The target was an acetyltransferase family protein from Eubacteriales, possibly a single domain of it. The binding site spanned helical residues, a loop and a strand near the C-terminus, and the binder was a 126-residue nanobody. All structures and binding changes described here were computed, and none was measured in the laboratory.

Target sequence: MKFEIKHFSDLTSSEVYSIARVRANVFILEQNILDEEDLDGIDLDAYHVFLKDEDIIAYCRILKPGAAYKDASIGRVLVAKEHRKKGIAEKMMIEAVKFIFEEMNENSITISAQEYVSRLYESIGFVKIGEVYDEVGIPHIKMTLVK

Starting nanobody: QVQLVESGGGSVQAGGSLRLSCAASGNTSSISVFGWFRQAPGKEREGVAALNVKLGLTYYADSVKGRFTVSLDNAKNTVYLQMNSLKPEDTALYYCAAAGYPETNNRGDLSNYQYWGQGTQVTVSA

Computed backbone of the complex, before any changes:
């Protein structure tokens, strides 16, 4: 299983299209997130993590410190519906964390996780901070991981 | 349930080495972190070393950095503590610990650990 990690400037036009399509399918069409723009302009200076099998079947976005939080962050975590419950998200998150710590030389990560997947992130080492809150109509919790 | 059994303790002169082992059994696939703790007479139990199983992230107390190394043998479900350049101050009862989910980002924090061994004594003579 080989994840690709590319800064936006290194994505091909086909990859940009495929990322936009898979995010729209999951976050807009499946999850009905209509209150905020999915393509939020932050993508242009982010690292994009994805697994392809012809199409993108798993994806997340790595944000530099200062973009969403003081820390680096991971967001837009998805696995295509037909590929779920196979441990792909865990493997992808491990690769993303390693990139942040080893390639970006950061020491801390903060994420806003959908609550129902927070146990997965805990199993990797993330720690819950604060209380559950609503984000775009979906329960979330802030989580951190320190190197 | 997870069971932890320590071994490898003993007596050694200052400057010597010991290797502690902690064999894990039961539902070991649920473990995300292993820790080594110690308690010297009259002192509180303190974190010595820890290892995140998934990421390989480690923790070492300042007093042991460069002298102690934590490692894991996944095939044997056994975590090790290699203790080099031992000092009389390292004399303590050493405990192996494990957890499925951390409660804090400090891997040396007692509150992060659900499962504990019974301990193995390390005595370092001057």
């Amino acid at each position: 299983m080989k994840f690709e990690i590319k800064h936006f400037s290194d994505l091909t036009s086909s990859e940009v299209y495929s990322i936009a399509r898979v995010r729209a399918n999951v976050f807009i069409l499946e999850q009905n997130i209509l209150d905020e723009e999915d393509l939020d302009g932050i993508d242009l200076d982010a690292y994009h993590v994805f697994l392809k099998d012809e199409d993108i079947i798993a994806y997340c976005r790595i944000l530099k410190p200062g973009a969403a939080y003081k820390d680096a962050s991971i967001g837009r975590v998805l696995v295509a519906k037909e590929h779920r419950k196979k441990g792909i998200a865990e493997k992808m998150m491990i690769e993303a964390v390693k990139f942040i710590f080893e390639e970006m030389n950061e020491n801390s990560i903060t994420i806003s996780a959908q609550e129902y997947v927070s146990r997965l992130y805990e199993s990797i080492g993330f720690v819950k901070i604060g209380e559950v809150y609503d984000e775009v109509g979906i329960p979330h919790i802030k989580m951190t991981l320190v190197k | 349930q997870v069971q932890l059994v320590e071994s490898g303790g003993g007596s050694v002169q200052a400057g010597g080495s010991l290797r502690l082992s902690c064999a894990a059994s039961g539902n070991t696939s649920s473990i995300s972190v292993f820790g080594w703790f110690r308690q010297a007479p009259g002192k509180e139990r303190e974190g010595v070393a820890a290892l995140n199983v998934k990421l390989g992230l480690t923790y070492y107390a300042d007093s042991v950095k460069g002298r102690f190394t934590v490692s894991l043998d996944n095939a044997k479900n056994t975590v090790y503590l290699q203790m080099n350049s031992l000092k009389p101050e390292d004399t303590a009862l050493y405990y192996c610990a494990a957890a499925g989910y951390p409660e804090t980002n400090n891997r040396g924090d007692l509150s992060n650990y659900q499962y504990w061994g019974q301990g193995t004594q390390v005595t370092v003579s001057a």

Numbering runs sequentially along each chain, without an antibody scheme, and residues belong to the nanobody unless marked as the target's. In the starting model, CDR2 placed L55 against target I94, V97, I124 and L145, with K54 and L57 making neighboring contacts. CDR3 reached target R119, E122 and S123 through Y101, and the strand through N105 and R107. Each candidate was made from, and compared with, the best design so far.

Our calculations indicated that S29R was roughly neutral toward complex formation. Neither serine nor arginine at this CDR1 position made a lasting contact, and the disappearance of a hydrogen bond from Y101 to target R119 had no evident cost. The starting design was retained.

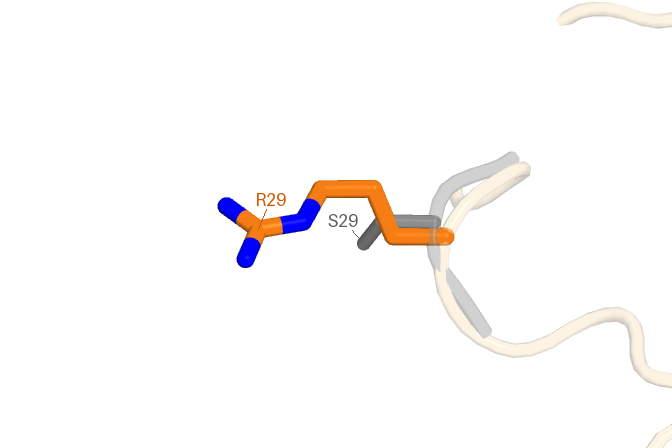
S29R, with no target residue near enough to draw; close-ups show old side chains in gray, new ones in orange and target residues in blue. In every panel, a dashed line is a polar contact in that particular model; the text follows the consensus of the predictions, so the two can differ.

Variant K54N+L55E+E103I showed a large loss in predicted affinity and could not be placed reliably on the target. K54 had formed a salt bridge with target E90, while E103 in CDR3 had only grazed target V127. Removing the bridge and putting a carboxylate on the hydrophobic patch beneath L55 were both plausible causes.

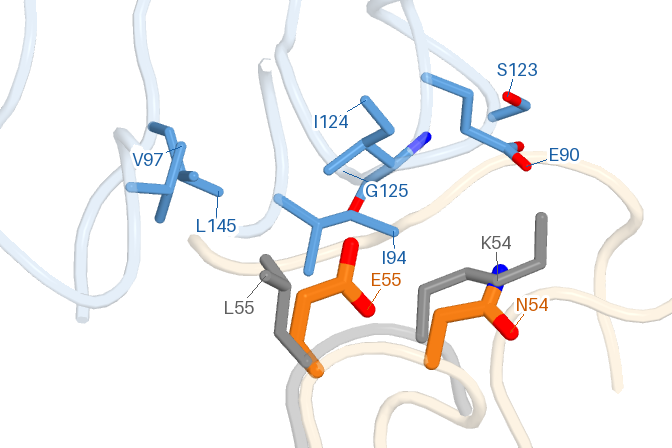
K54N and L55E laid onto the earlier pose, near target E90, I94, V97 and I124.

The modelled effect of L57F+T104R+N105L on binding was strongly negative, leaving the binding mode uncertain. L57 had rested against target F101 and K147, and T104 had brushed target V127. N105 had hydrogen-bonded to target T144 and the backbone of target V146. A leucine side chain cannot form such bonds, although the other mutations may also have contributed.

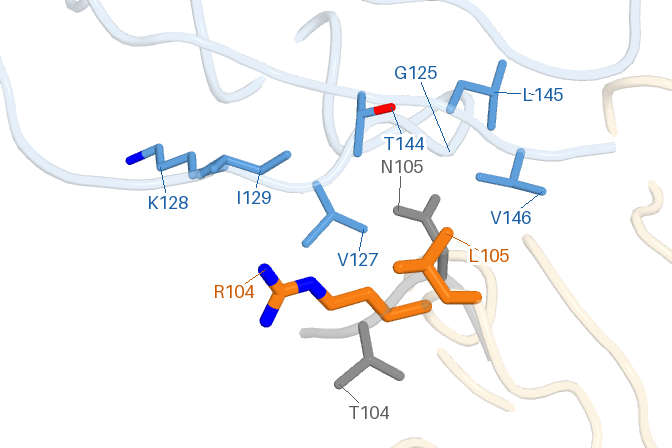
N105L and T104R near target V127, T144, L145 and V146.

N106D+G108L raised predicted binding and became the best design so far. Neither CDR3 position held a steady contact before or after. Elsewhere, Y59 gained contact with target K147, P102 lost its packing on target G125, and the hydrogen bond from R107 moved from the backbone of target V146 to that of target G125. These shifts suggested an indirect effect through loop conformation, attributable to neither mutation individually.

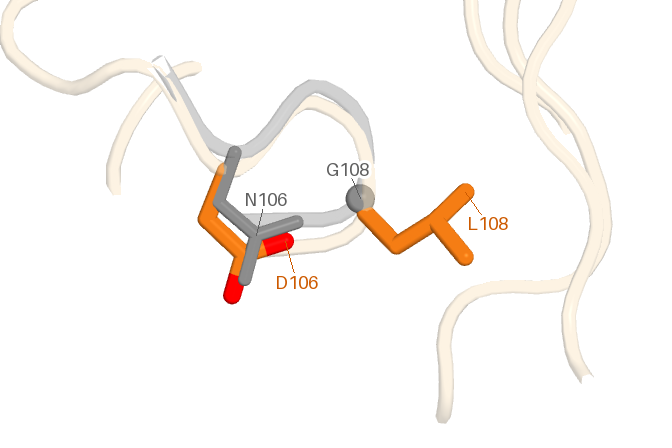
N106D and G108L, with no target residue near enough to draw.

For K54R+L55M+Y101K, computed affinity was lower, and the candidate was dropped. R54 preserved the salt bridge with target E90. M55 kept contact with target I94 and V97 but not target I124, which R54 now touched. K101 formed a salt bridge with target E122 but lacked the tyrosine's contacts with target R119 and S123. The new charge pair may not have compensated for the lost packing.

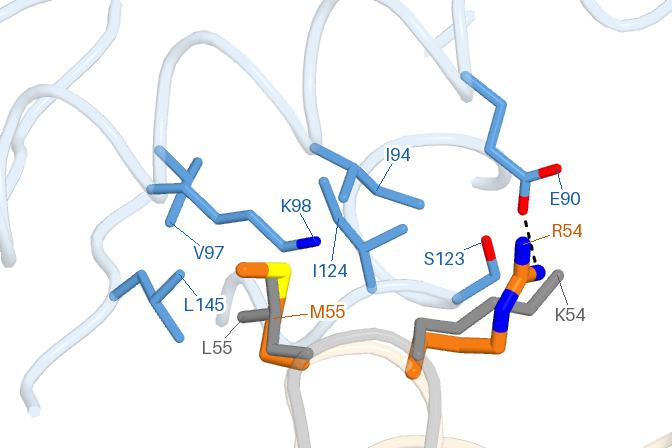
L55M and K54R near target E90, I94, V97 and I124.

The calculations indicated that P102G+E103K+T104S favored complex formation, and it became the best design so far. All three CDR3 positions only skimmed target V127, before and after. K54 gained packing against target I94, while Y101 lost its contact with target R119. Replacing proline with glycine may have let the loop settle differently, but the contacts did not clearly account for the gain.

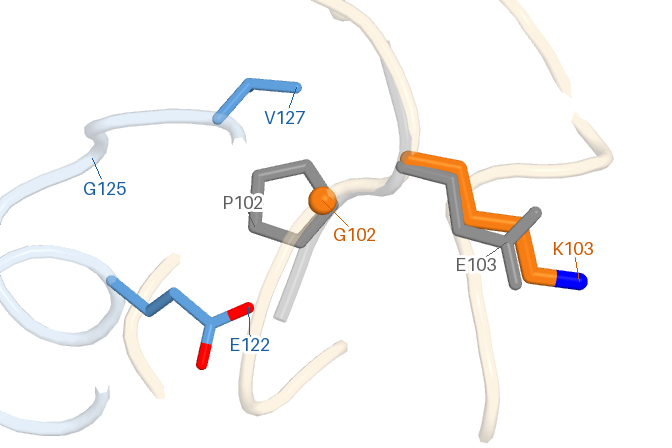
P102G and E103K near target E122, G125 and V127.

Variant N52V+L55E+R107K suffered a large loss in predicted affinity, with no dependable model of the complex. N52 in CDR2 had hydrogen-bonded to the backbone of target I124, which a valine side chain cannot do, and R107 had been modelled bonding to the backbone of target V146. Glutamate at position 55 again put a charge on a nonpolar surface, though its effect was not isolated.

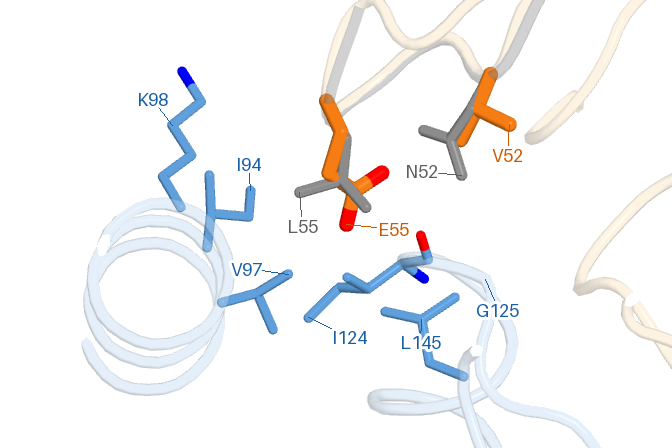
L55E and N52V laid onto the earlier pose, near target I94, V97, I124 and G125.

The predicted effect of L55F was strongly negative, and the nanobody no longer adopted a well-defined position on the target. Leucine had fitted among target I94, V97 and I124. Because phenylalanine is also hydrophobic, this single mutation suggested that the patch selects for shape and accommodates a rigid aromatic ring poorly.

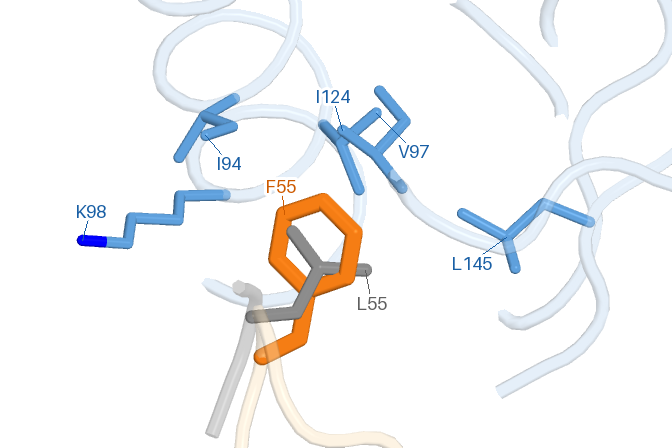
L55F near target I94, V97, I124 and L145.

L55I+Y101R+N105R sharply lowered modelled binding. I55 kept target I94 and V97 but exchanged target I124 for target L145. R101 formed a salt bridge with target E122, yet sat close to the like charge of target R119. R105 touched target V127 but lost the asparagine's hydrogen bonds to the strand, and K54 no longer packed against target E90. Any of these changes could have contributed.

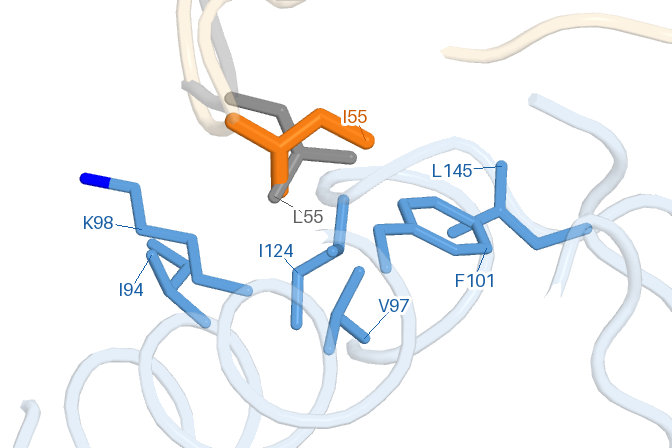
L55I near target I94, V97, I124 and L145.

With S32D+N105I, predicted affinity was much lower. In CDR1, D32 lay against target S123 as serine had. I105 packed against target V127, T144 and V146 without hydrogen bonding, and K54 lost contact with target I94. Nonpolar contact appeared to be a poor substitute for the asparagine's bonds, although a cost from the aspartate could not be excluded.

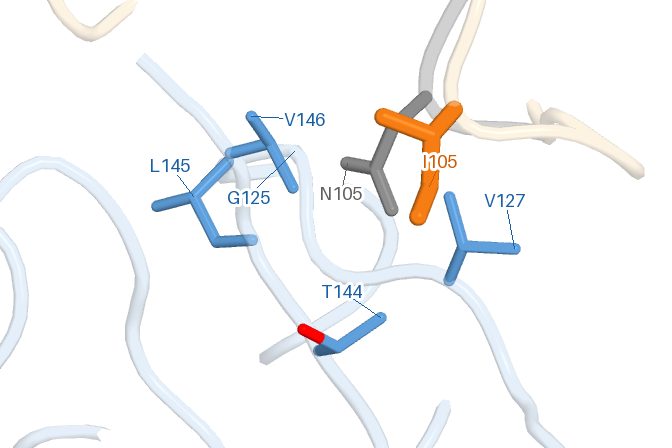
N105I near target V127, T144, L145 and V146.

Our calculations indicated that L57W+S104H+N105K strongly disfavored complex formation. W57 retained target F101 and K147 and also reached target V97 and L145, while H104 remained peripheral. K105 made only glancing contact with target V127 and V146. The tryptophan's broader footprint thus did not rescue a candidate that had lost its hydrogen bonds from position 105.

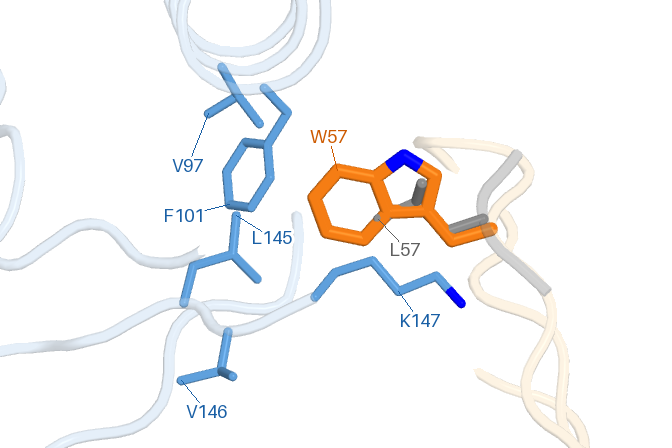
L57W near target V97, F101, L145 and K147.

Variant K54I showed a large loss in computed affinity. Isoleucine kept the contact with target I94 and added target I124, but lost both the packing and the salt bridge with target E90. S32 also lost contact with target S123. This single mutation suggested that the lysine's charge pairing was worth more than additional hydrophobic contact.

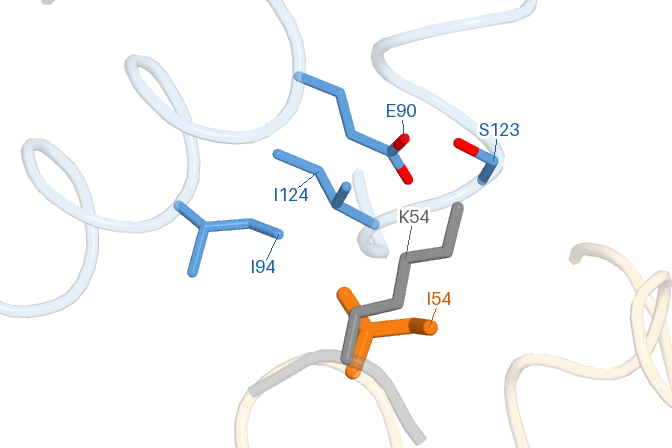
K54I near target E90, I94, S123 and I124.

The effect of L57M+Y59G+G102D on predicted binding was strongly negative. M57 preserved the leucine's contacts, but G59 in CDR2 lost the tyrosine's packing against target K147. D102 touched target G125 and formed a backbone-to-backbone hydrogen bond with target E122, and S32 and S104 also gained bonds to the target backbone. However, N105 lost its bonds to target T144 and V146, suggesting that CDR3 had shifted at the expense of its hold on the strand.

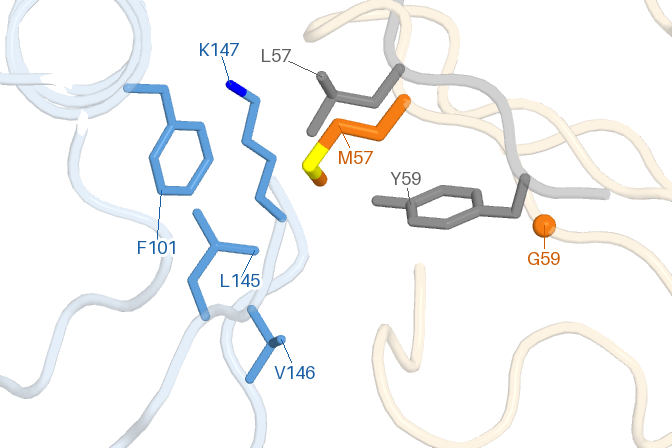
L57M and Y59G near target F101, L145, V146 and K147.

N105G greatly lowered predicted binding, and the complex could not be modelled with confidence. Glycine removed the side chain that had bonded to target T144 and V146 and packed against target L145 and V146, and it may also have loosened the loop. This isolated change supported the importance of N105 implied by the earlier combinations.

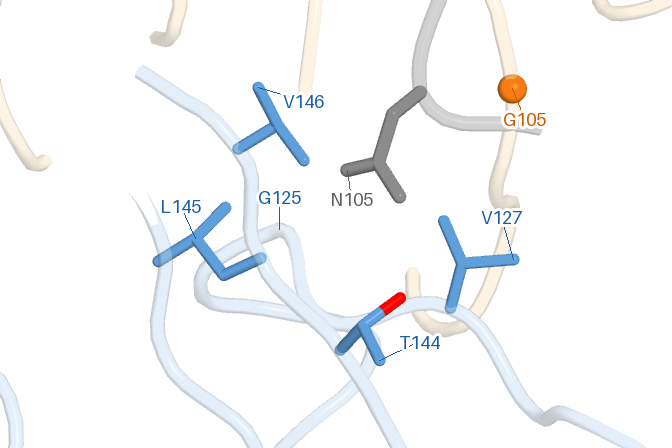
N105G laid onto the earlier pose, near target V127, T144, L145 and V146.

For K54I+N105G, computed affinity was far lower, with no reliable binding mode. The pair removed the partner of target E90 together with the side chain anchoring CDR3 to the strand, and the result agreed with those of the separate mutations.

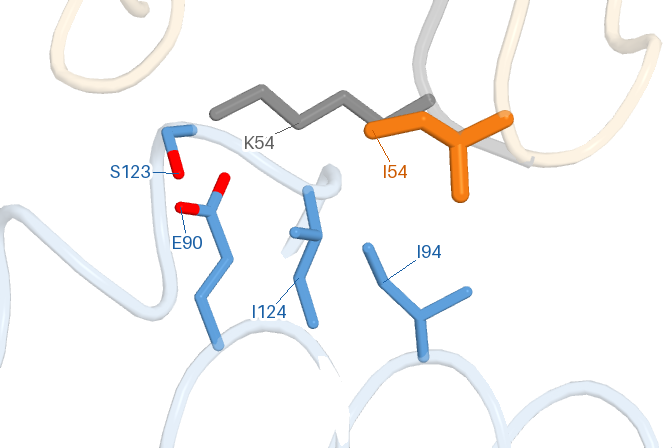
K54I near target E90, I94, S123 and I124.

The calculations indicated that G100V favored complex formation, and it was carried forward. Like glycine, valine at this CDR3 position only grazed target E122, but S32 gained hydrogen bonds to the backbones of target E122 and S123. The branched side chain may have restrained CDR3 and helped position the neighboring CDR1.

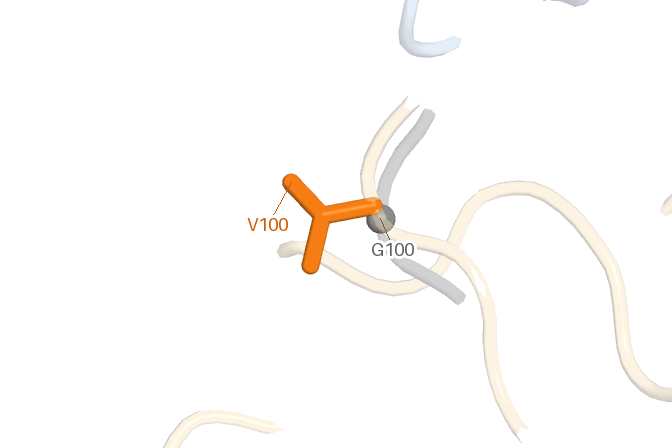
G100V, with no target residue near enough to draw.

The best design overall carried G100V+P102G+E103K+T104S+N106D+G108L. It was predicted to bind far better than the starting nanobody, with a confidently modelled interface.

Final nanobody: QVQLVESGGGSVQAGGSLRLSCAASGNTSSISVFGWFRQAPGKEREGVAALNVKLGLTYYADSVKGRFTVSLDNAKNTVYLQMNSLKPEDTALYYCAAAVYGKSNDRLDLSNYQYWGQGTQVTVSA

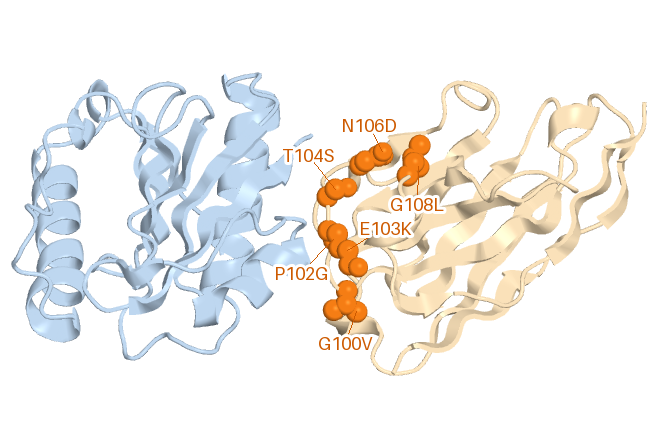
The final complex, with the target in pale blue, the nanobody in pale orange and side chains that differ from the start as orange spheres.

The predictions favored a binder that keeps a lysine at position 54 paired with target E90, a leucine at 55 on the hydrophobic patch around target V97 and I124, and an asparagine at 105 hydrogen-bonded to target T144 and the backbone of target V146. Supporting contacts, not tested individually, came from L57 and Y59 around target F101 and K147, Y101 against target E122, and the polar side chains S32, N52 and R107 along the backbone of target E122 to G125. The predicted gains all came from CDR3 positions with little or no direct contact, probably through loop shape. The calculations argued against losing the charge at 54, placing an aromatic or acidic residue at 55, or trading the hydrogen bonds at 105 for a hydrophobic, long basic or absent side chain.